Interviewer: How does a small helical protein hold on to a surface where arginines and an aspartate lie among exposed backbone and nonpolar side chains? That is the problem at this site on a flavin reductase from Actinomycetes.

The target sequence is: MGLARRPRRPPRPPVRRPADPARHLGDPLTPSDFVEAVAGFATGVVVLTVRDGRDDLGTTVTSFMSVSLEPPMVLAGVASSSYLAEVLSRTDRWAATVLGAGQRALAGRFAAEGRPSARLLLASEPHHRGEASGALIPDSGVTALECETRQRIEAGDHTLFTAEVLTTDYVARDQKPLIRVNRRYLGGE

The starting minibinder, 64 residues long, is: MLTEAEEFVEAVKELLEIFGISVEDPRLKDALSFKGSEQQEKLKEYLSDREIRMVYEIIERLKQ

Co-folded model of the target and the binder:
Amino acid sequence: MGLARRPRRPPRPPVRRPADPARHLGDPLTPSDFVEAVAGFATGVVVLTVRDGRDDLGTTVTSFMSVSLEPPMVLAGVASSSYLAEVLSRTDRWAATVLGAGQRALAGRFAAEGRPSARLLLASEPHHRGEASGALIPDSGVTALECETRQRIEAGDHTLFTAEVLTTDYVARDQKPLIRVNRRYLGGE
Amino acid sequence: MLTEAEEFVEAVKELLEIFGISVEDPRLKDALSFKGSEQQEKLKEYLSDREIRMVYEIIERLKQ
């Protein structure tokens, strides 16, 4: 497998895209304008997992950040209409796995619309259950955290879940993170 | 003409193919090693209720 490498472009002055000629006070941004504007914000890539009875759900998110040291807290944003958000509305404990650079395919499987359970999505990947959450956790990644929700906050079409980190299931200091920027995955060159 | 069990199993395989899931998990391999209605039953034990509904939705779409 060859490394995907984007060559450096020659420097050009930034070209500000012209303001929409019809834009004035009160006009909302279009979704595509917003997505374009924020695409340059690089993030890690996280898979959230939760156990719901006989089901194991999981979703790739990039709306994830550490928030507090004392107590240790994180924030995850999940589409409010998603089945994961519905399960998380009634299930307090879940896991977050920060993906490594070699895990693009896993990120894609957990982002696919209509996807089956995390159990099936991990069927060919080594994985285990977190002791605190019961959630499925891939054995590989940068780090895996088991979390307990403290607040659920509506934010437009997403729900924010603030959560206390109960335990670090693993930390793999040699793993390079999977990065998402400009609507693409970067993992190294 | 497929039996009910054969339709179910084919729809499970379609689900796996749609999402690029290889059959390496021993529990899934075990379920697939059975035959006929027992194979359907073992797959239903492995799958969640939500996944069973997805399988029947696939069956319905394939009949249209």

Designer: It has to accommodate the charges, satisfy buried polar groups and cover the greasy patches. Every structure and binding effect discussed here comes from computation, with no measurement behind it. Each candidate is compared with the reference, the best design up to that point.

Interviewer: Begin with F19R, in the binder's first helix.

Designer: Predicted affinity is lower. F19 lays its ring against the target loop at A112, G114, R115 and P116, while the arginine version has no reliable placement. A flat nonpolar face probably suits that backbone and proline better than a flexible cation beside R115.

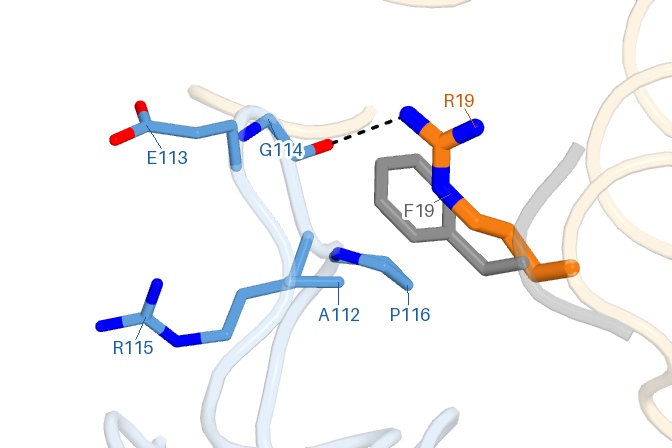
F19R beside target A112, G114, R115 and P116, with the old side chain gray, the new one orange and target residues blue. The close-ups each come from a single predicted structure, whose polar contacts are dashed; the text goes by what most predictions agree on, which may be fewer bonds.

Interviewer: R50K, in helix 4, keeps the positive charge. What happens?

Designer: Computed binding goes down. Binder R50 forms a salt bridge with target D55, rests against Y83 and hydrogen bonds to the backbone of R115. With lysine, the docking becomes uncertain. I infer that charge alone is insufficient, since arginine's broad guanidinium can engage several partners at once.

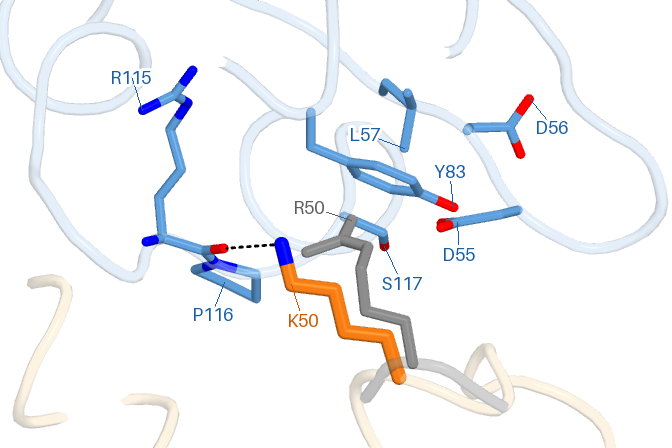
R50K near target D55, Y83 and R115.

Interviewer: And Y46F in helix 3, together with E51K in helix 4?

Designer: The pair lowers predicted affinity. Binder Y46 bonds through its backbone to target R119 and touches L120. E51 pairs with R119, hydrogen bonds to S117 and lies against P116 and L120. The candidate has no dependable pose. Lysine could be repelled by R119, but the loss of tyrosine's hydroxyl is not tested separately.

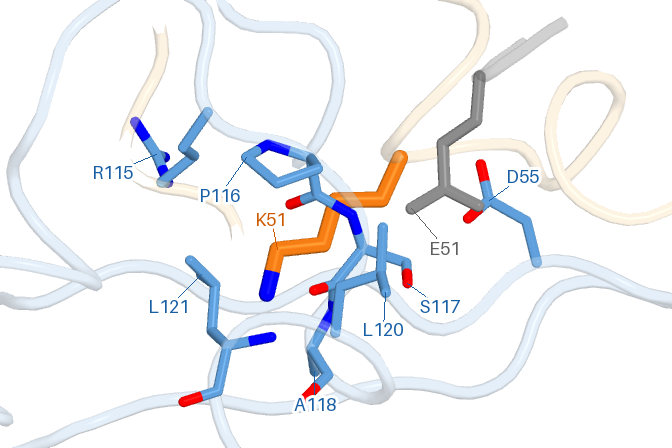
E51K overlaid on the reference pose, near target P116, S117 and L120.

Interviewer: What about V12F, in helix 1?

Designer: Computed binding goes up. The valine makes no consistent contact, whereas phenylalanine reaches target L120. Elsewhere, binder L47 now meets L120 too, and E24 gains a backbone hydrogen bond with target A123. The larger ring plausibly completes a hydrophobic cluster around that leucine. This becomes the reference, and F12 is carried forward.

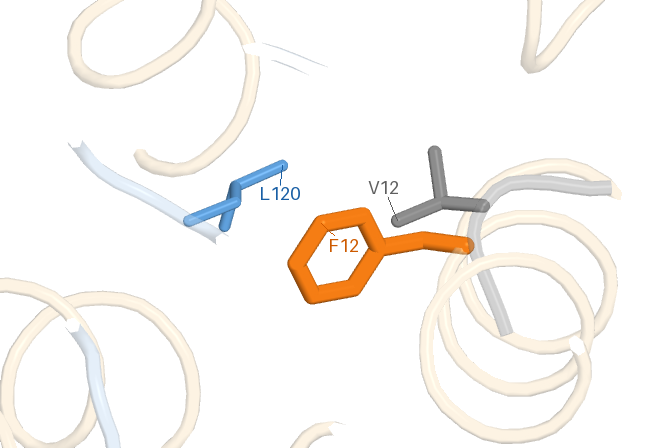
V12F beside target L120.

Interviewer: How do E24R and L47K fare, both in binder loops?

Designer: Predicted affinity is much lower. E24 bonds to the backbone of target A123 and touches S124, while L47 covers L120 and bonds through its backbone to target R54. No trustworthy arrangement emerges afterward. Adding positive charge against an arginine-rich surface may be costly, though either substitution could be responsible.

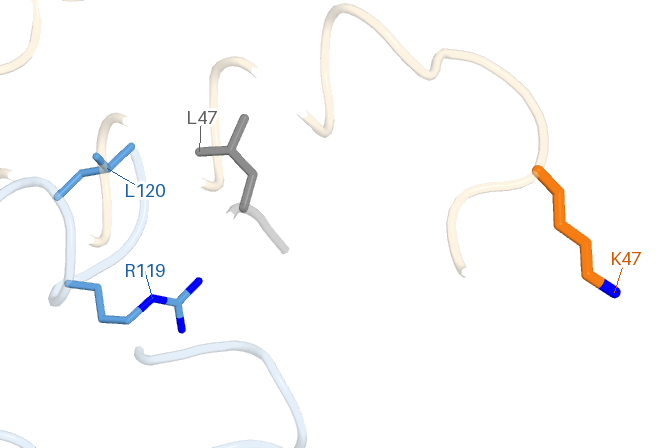
L47K overlaid on the reference pose, near target R119 and L120.

Interviewer: Suppose the only substitution is Y46L.

Designer: Computed binding goes down. Leucine keeps the backbone hydrogen bond to target R119 but loses tyrosine's contact with L120. Binder L28 picks up contact with L120, and the salt bridge between binder D49 and target R54 disappears. The backbone bond survives the swap, so the tyrosine side chain seems to contribute something of its own, perhaps reach.

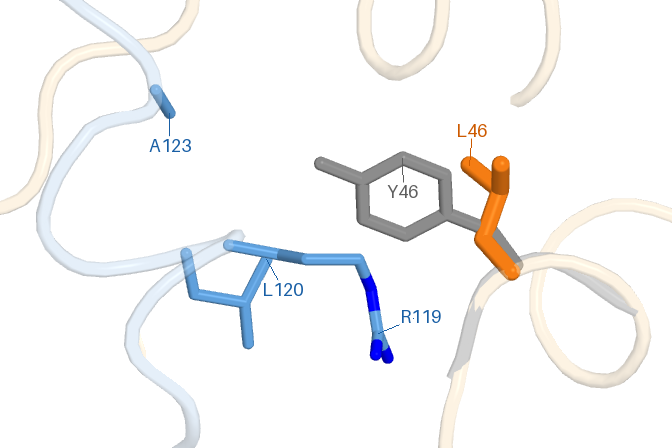
Y46L near target R119, L120 and A123.

Interviewer: What comes of L15T, in helix 1, with L47R?

Designer: It goes down sharply in computed binding, and the position on the target is unresolved. Binder L15 only grazes target L120, while L47 sits against it. Both replacements make that neighborhood more polar, and the arginine also brings charge near target R119. Threonine might weaken the helix as well, so the cause is not isolated.

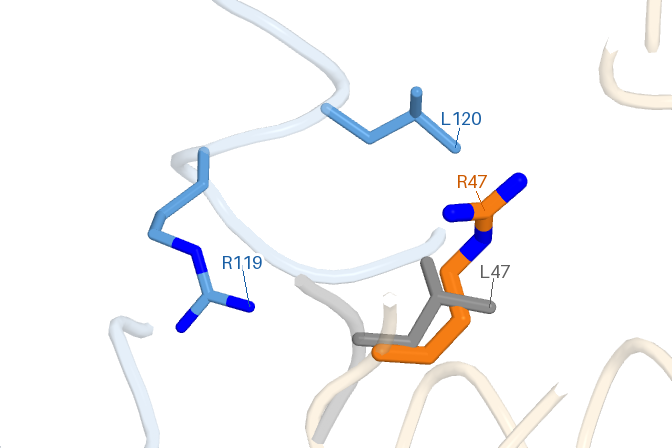
L47R near target R119 and L120.

Interviewer: Take E24L with E51R.

Designer: Predicted affinity is far lower, with no settled binding mode. Both binder acids are gone: E24 from beside target A123 and S124, and E51 from its bonds to S117 and R119. Arginine cannot accept hydrogen bonds as a carboxylate does. That fits the earlier lysine result at 51, although both come with a second substitution.

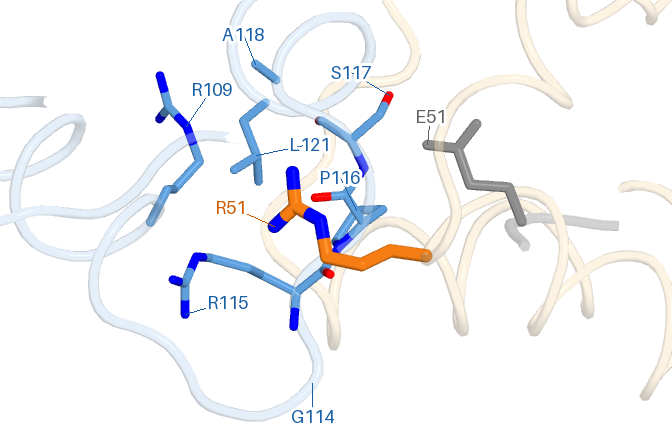
E51R overlaid on the reference pose, near target R115, P116 and S117.

Interviewer: What does a small polar residue do, as in R50T?

Designer: It brings a large drop in computed binding, and the complex is poorly defined. Threonine is neutral and presumably too short to span target D55, Y83 and the R115 backbone. Together with the lysine result, this suggests that binder position 50 needs arginine's reach and shape.

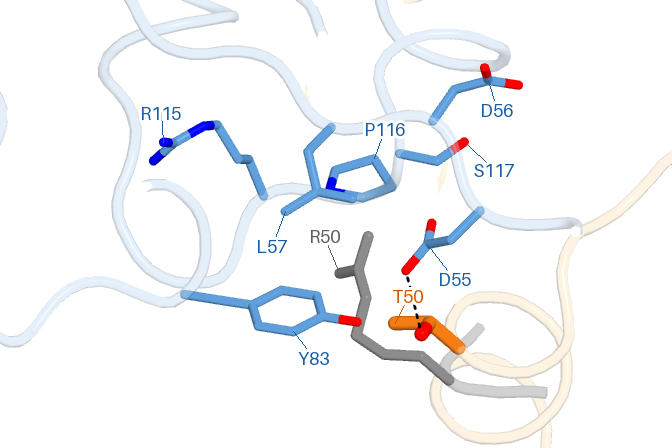
R50T near target D55, Y83 and R115.

Interviewer: How about I18D, in helix 1, with E24Q?

Designer: Predicted affinity is higher. Neither isoleucine nor aspartate at 18 touches the target consistently. Q24 keeps the glutamate's contacts with target A123 and S124, and binder S22 gains a backbone hydrogen bond to S124. The loop may sit better, or the new aspartate may complement nearby positive charge, but the contacts don't say which substitution helps. Both enter the reference.

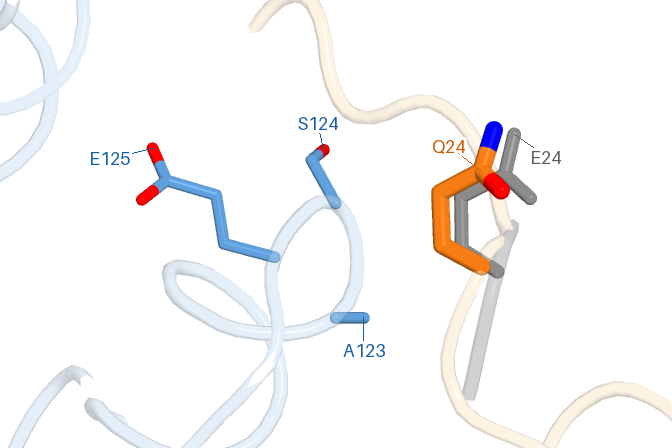
E24Q beside target A123, S124 and E125.

Interviewer: And Y46H with S48E, in the loop that follows it?

Designer: Here computed binding goes down steeply, leaving no credible pose. In the reference, binder Y46 lies against target R119 and L120, and S48 touches D55. Histidine offers less nonpolar surface, and glutamate would put a negative charge beside that aspartate. Either could account for the loss.

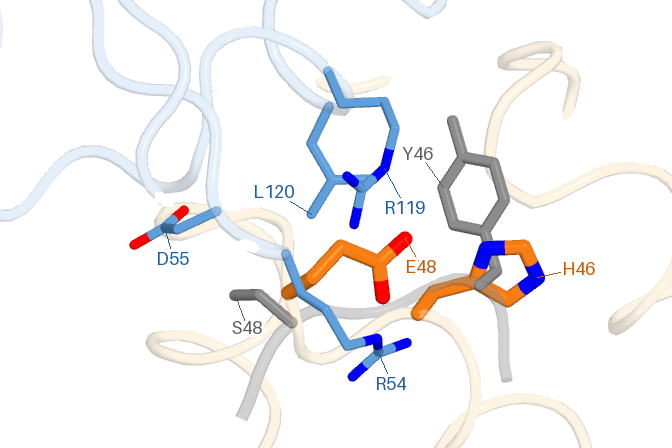
Y46H and S48E overlaid on the reference pose, near target D55, R119 and L120.

Interviewer: What about L28F in helix 2, with D49R in helix 4?

Designer: Much lower predicted affinity, and an uncertain placement. Binder L28 just brushes target L120 and A123, so a ring might crowd that spot. D49 forms a salt bridge with target R54, and arginine would turn that attraction into repulsion. Their separate effects are unknown.

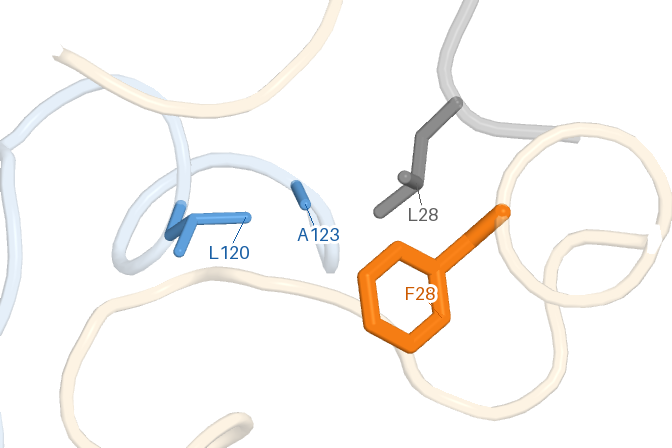
L28F overlaid on the reference pose, near target L120 and A123.

Interviewer: Consider L47D with M54W, in helix 4.

Designer: Computed binding falls a long way, and no clear pose remains. Aspartate replaces the leucine covering target L120, while bulky tryptophan replaces the flexible binder methionine against P116. Either charge at 47 now accompanies a large loss, which suggests a need for nonpolar character, though always in paired substitutions.

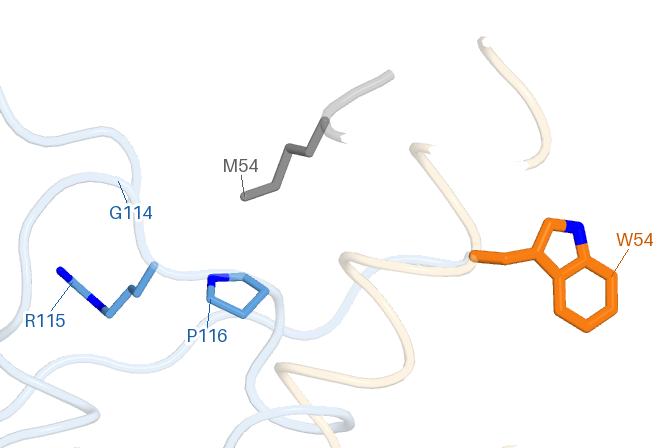
M54W overlaid on the reference pose, near target G114, R115 and P116.

Interviewer: How does the loop substitution D25N do with L28Q?

Designer: Predicted affinity is far lower. Binder D25 makes a backbone hydrogen bond with target A123 and contacts A123 and H127, while L28 is at the fringe. The candidate cannot be placed reliably. Asparagine could in principle keep those contacts, so they explain little. The lost charge may matter, or glutamine may disturb the binder's own packing.

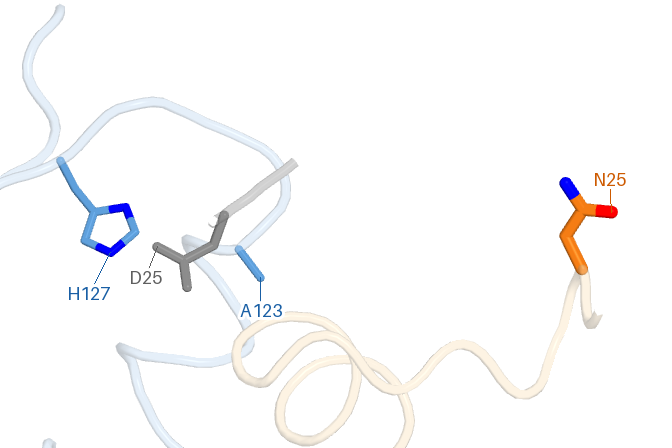
D25N overlaid on the reference pose, near target A123 and H127.

Interviewer: What happens with S48T and E51D?

Designer: Computed binding goes up substantially. T48 keeps serine's contact with target D55 and adds S117. D51 retains the hydrogen bonds to the side chain and backbone of S117 and the contact with L120, but gives up P116 and the R119 salt bridge. Binder M54 now also reaches target R115. A snugger fit around S117 may outweigh the lost ion pair, though neither substitution can be credited alone. Both join the reference.

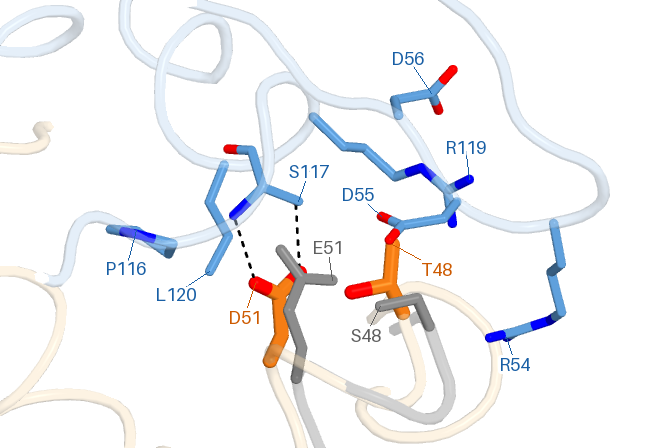
S48T and E51D near target D55, S117, R119 and L120.

Interviewer: And going shorter still, with D51S?

Designer: Predicted affinity is much lower, and the binder has no well-defined position. Serine removes the carboxylate that bonds to target S117. A short, neutral hydroxyl probably cannot engage both that residue's side chain and its backbone, so small size alone does not appear sufficient.

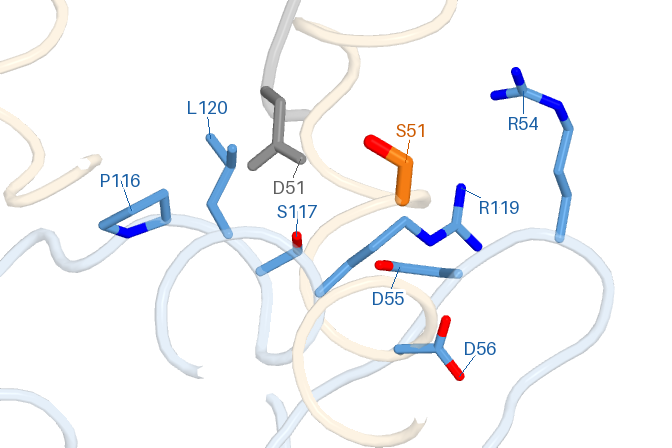
D51S overlaid on the reference pose, near target S117, R119 and L120.

Interviewer: What about Q24V with R27Y, in helix 2?

Designer: The result is a large fall in computed binding, without a convincing pose. Binder Q24 lies along target A123 and S124, and R27 only skims H127. Branched valine might distort the loop's backbone bonding, or tyrosine might fit poorly. The reference stays.

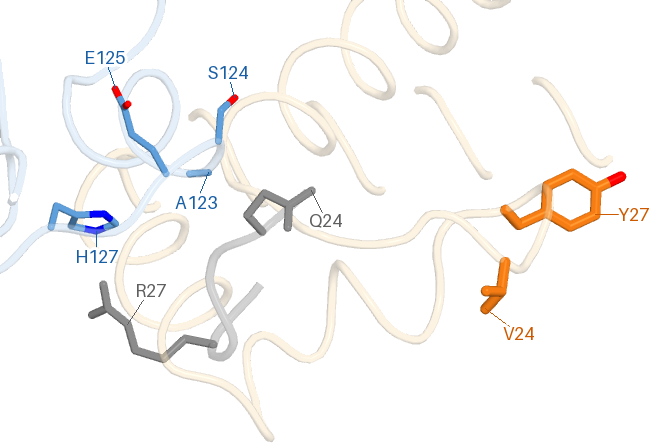
Q24V and R27Y overlaid on the reference pose, near target A123, S124 and H127.

Interviewer: Which design comes out best overall?

Designer: The one carrying V12F, I18D, E24Q, S48T and E51D. Its predicted affinity is far higher than the starting design's, and its interface is modelled with confidence.

Its sequence is: MLTEAEEFVEAFKELLEDFGISVQDPRLKDALSFKGSEQQEKLKEYLTDRDIRMVYEIIERLKQ

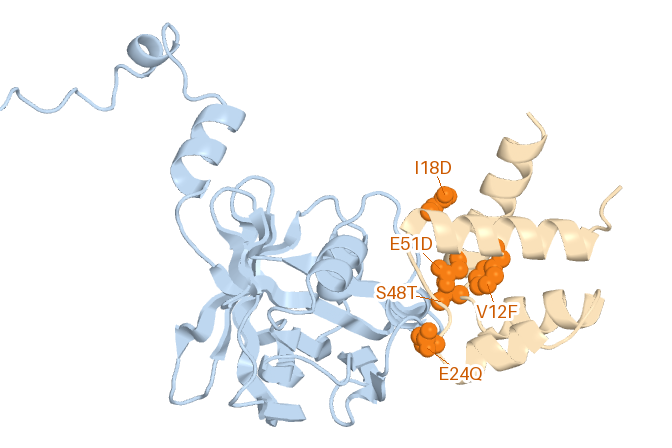
The final complex, with the target pale blue, the binder pale orange and side chains that differ from the start as orange spheres.

Interviewer: So what does this target want from a binder?

Designer: The predictions favor nonpolar cover for target L120, supplied by binder F12, I21 and L47, with F19 and M54 against R115 and P116. They favor tyrosine at 46 beside target R119, arginine at 50 reaching Y83 and the R115 backbone, and a carboxylate at 51 bonding to S117, best as aspartate alongside T48.

Backbone hydrogen bonds secure the edges: binder S22, Q24 and D25 meet target A123 and S124, while K44, E45 and L47 meet target R54. Salt bridges seem less essential, since the best design shows none of the starting ones.

The single substitutions argue against arginine at 19, leucine at 46, lysine or threonine at 50, and serine at 51. More tentatively, the paired ones argue against any charge at 47, positive charge at 49 or 51, an acid at 48 and nonpolar residues at 24.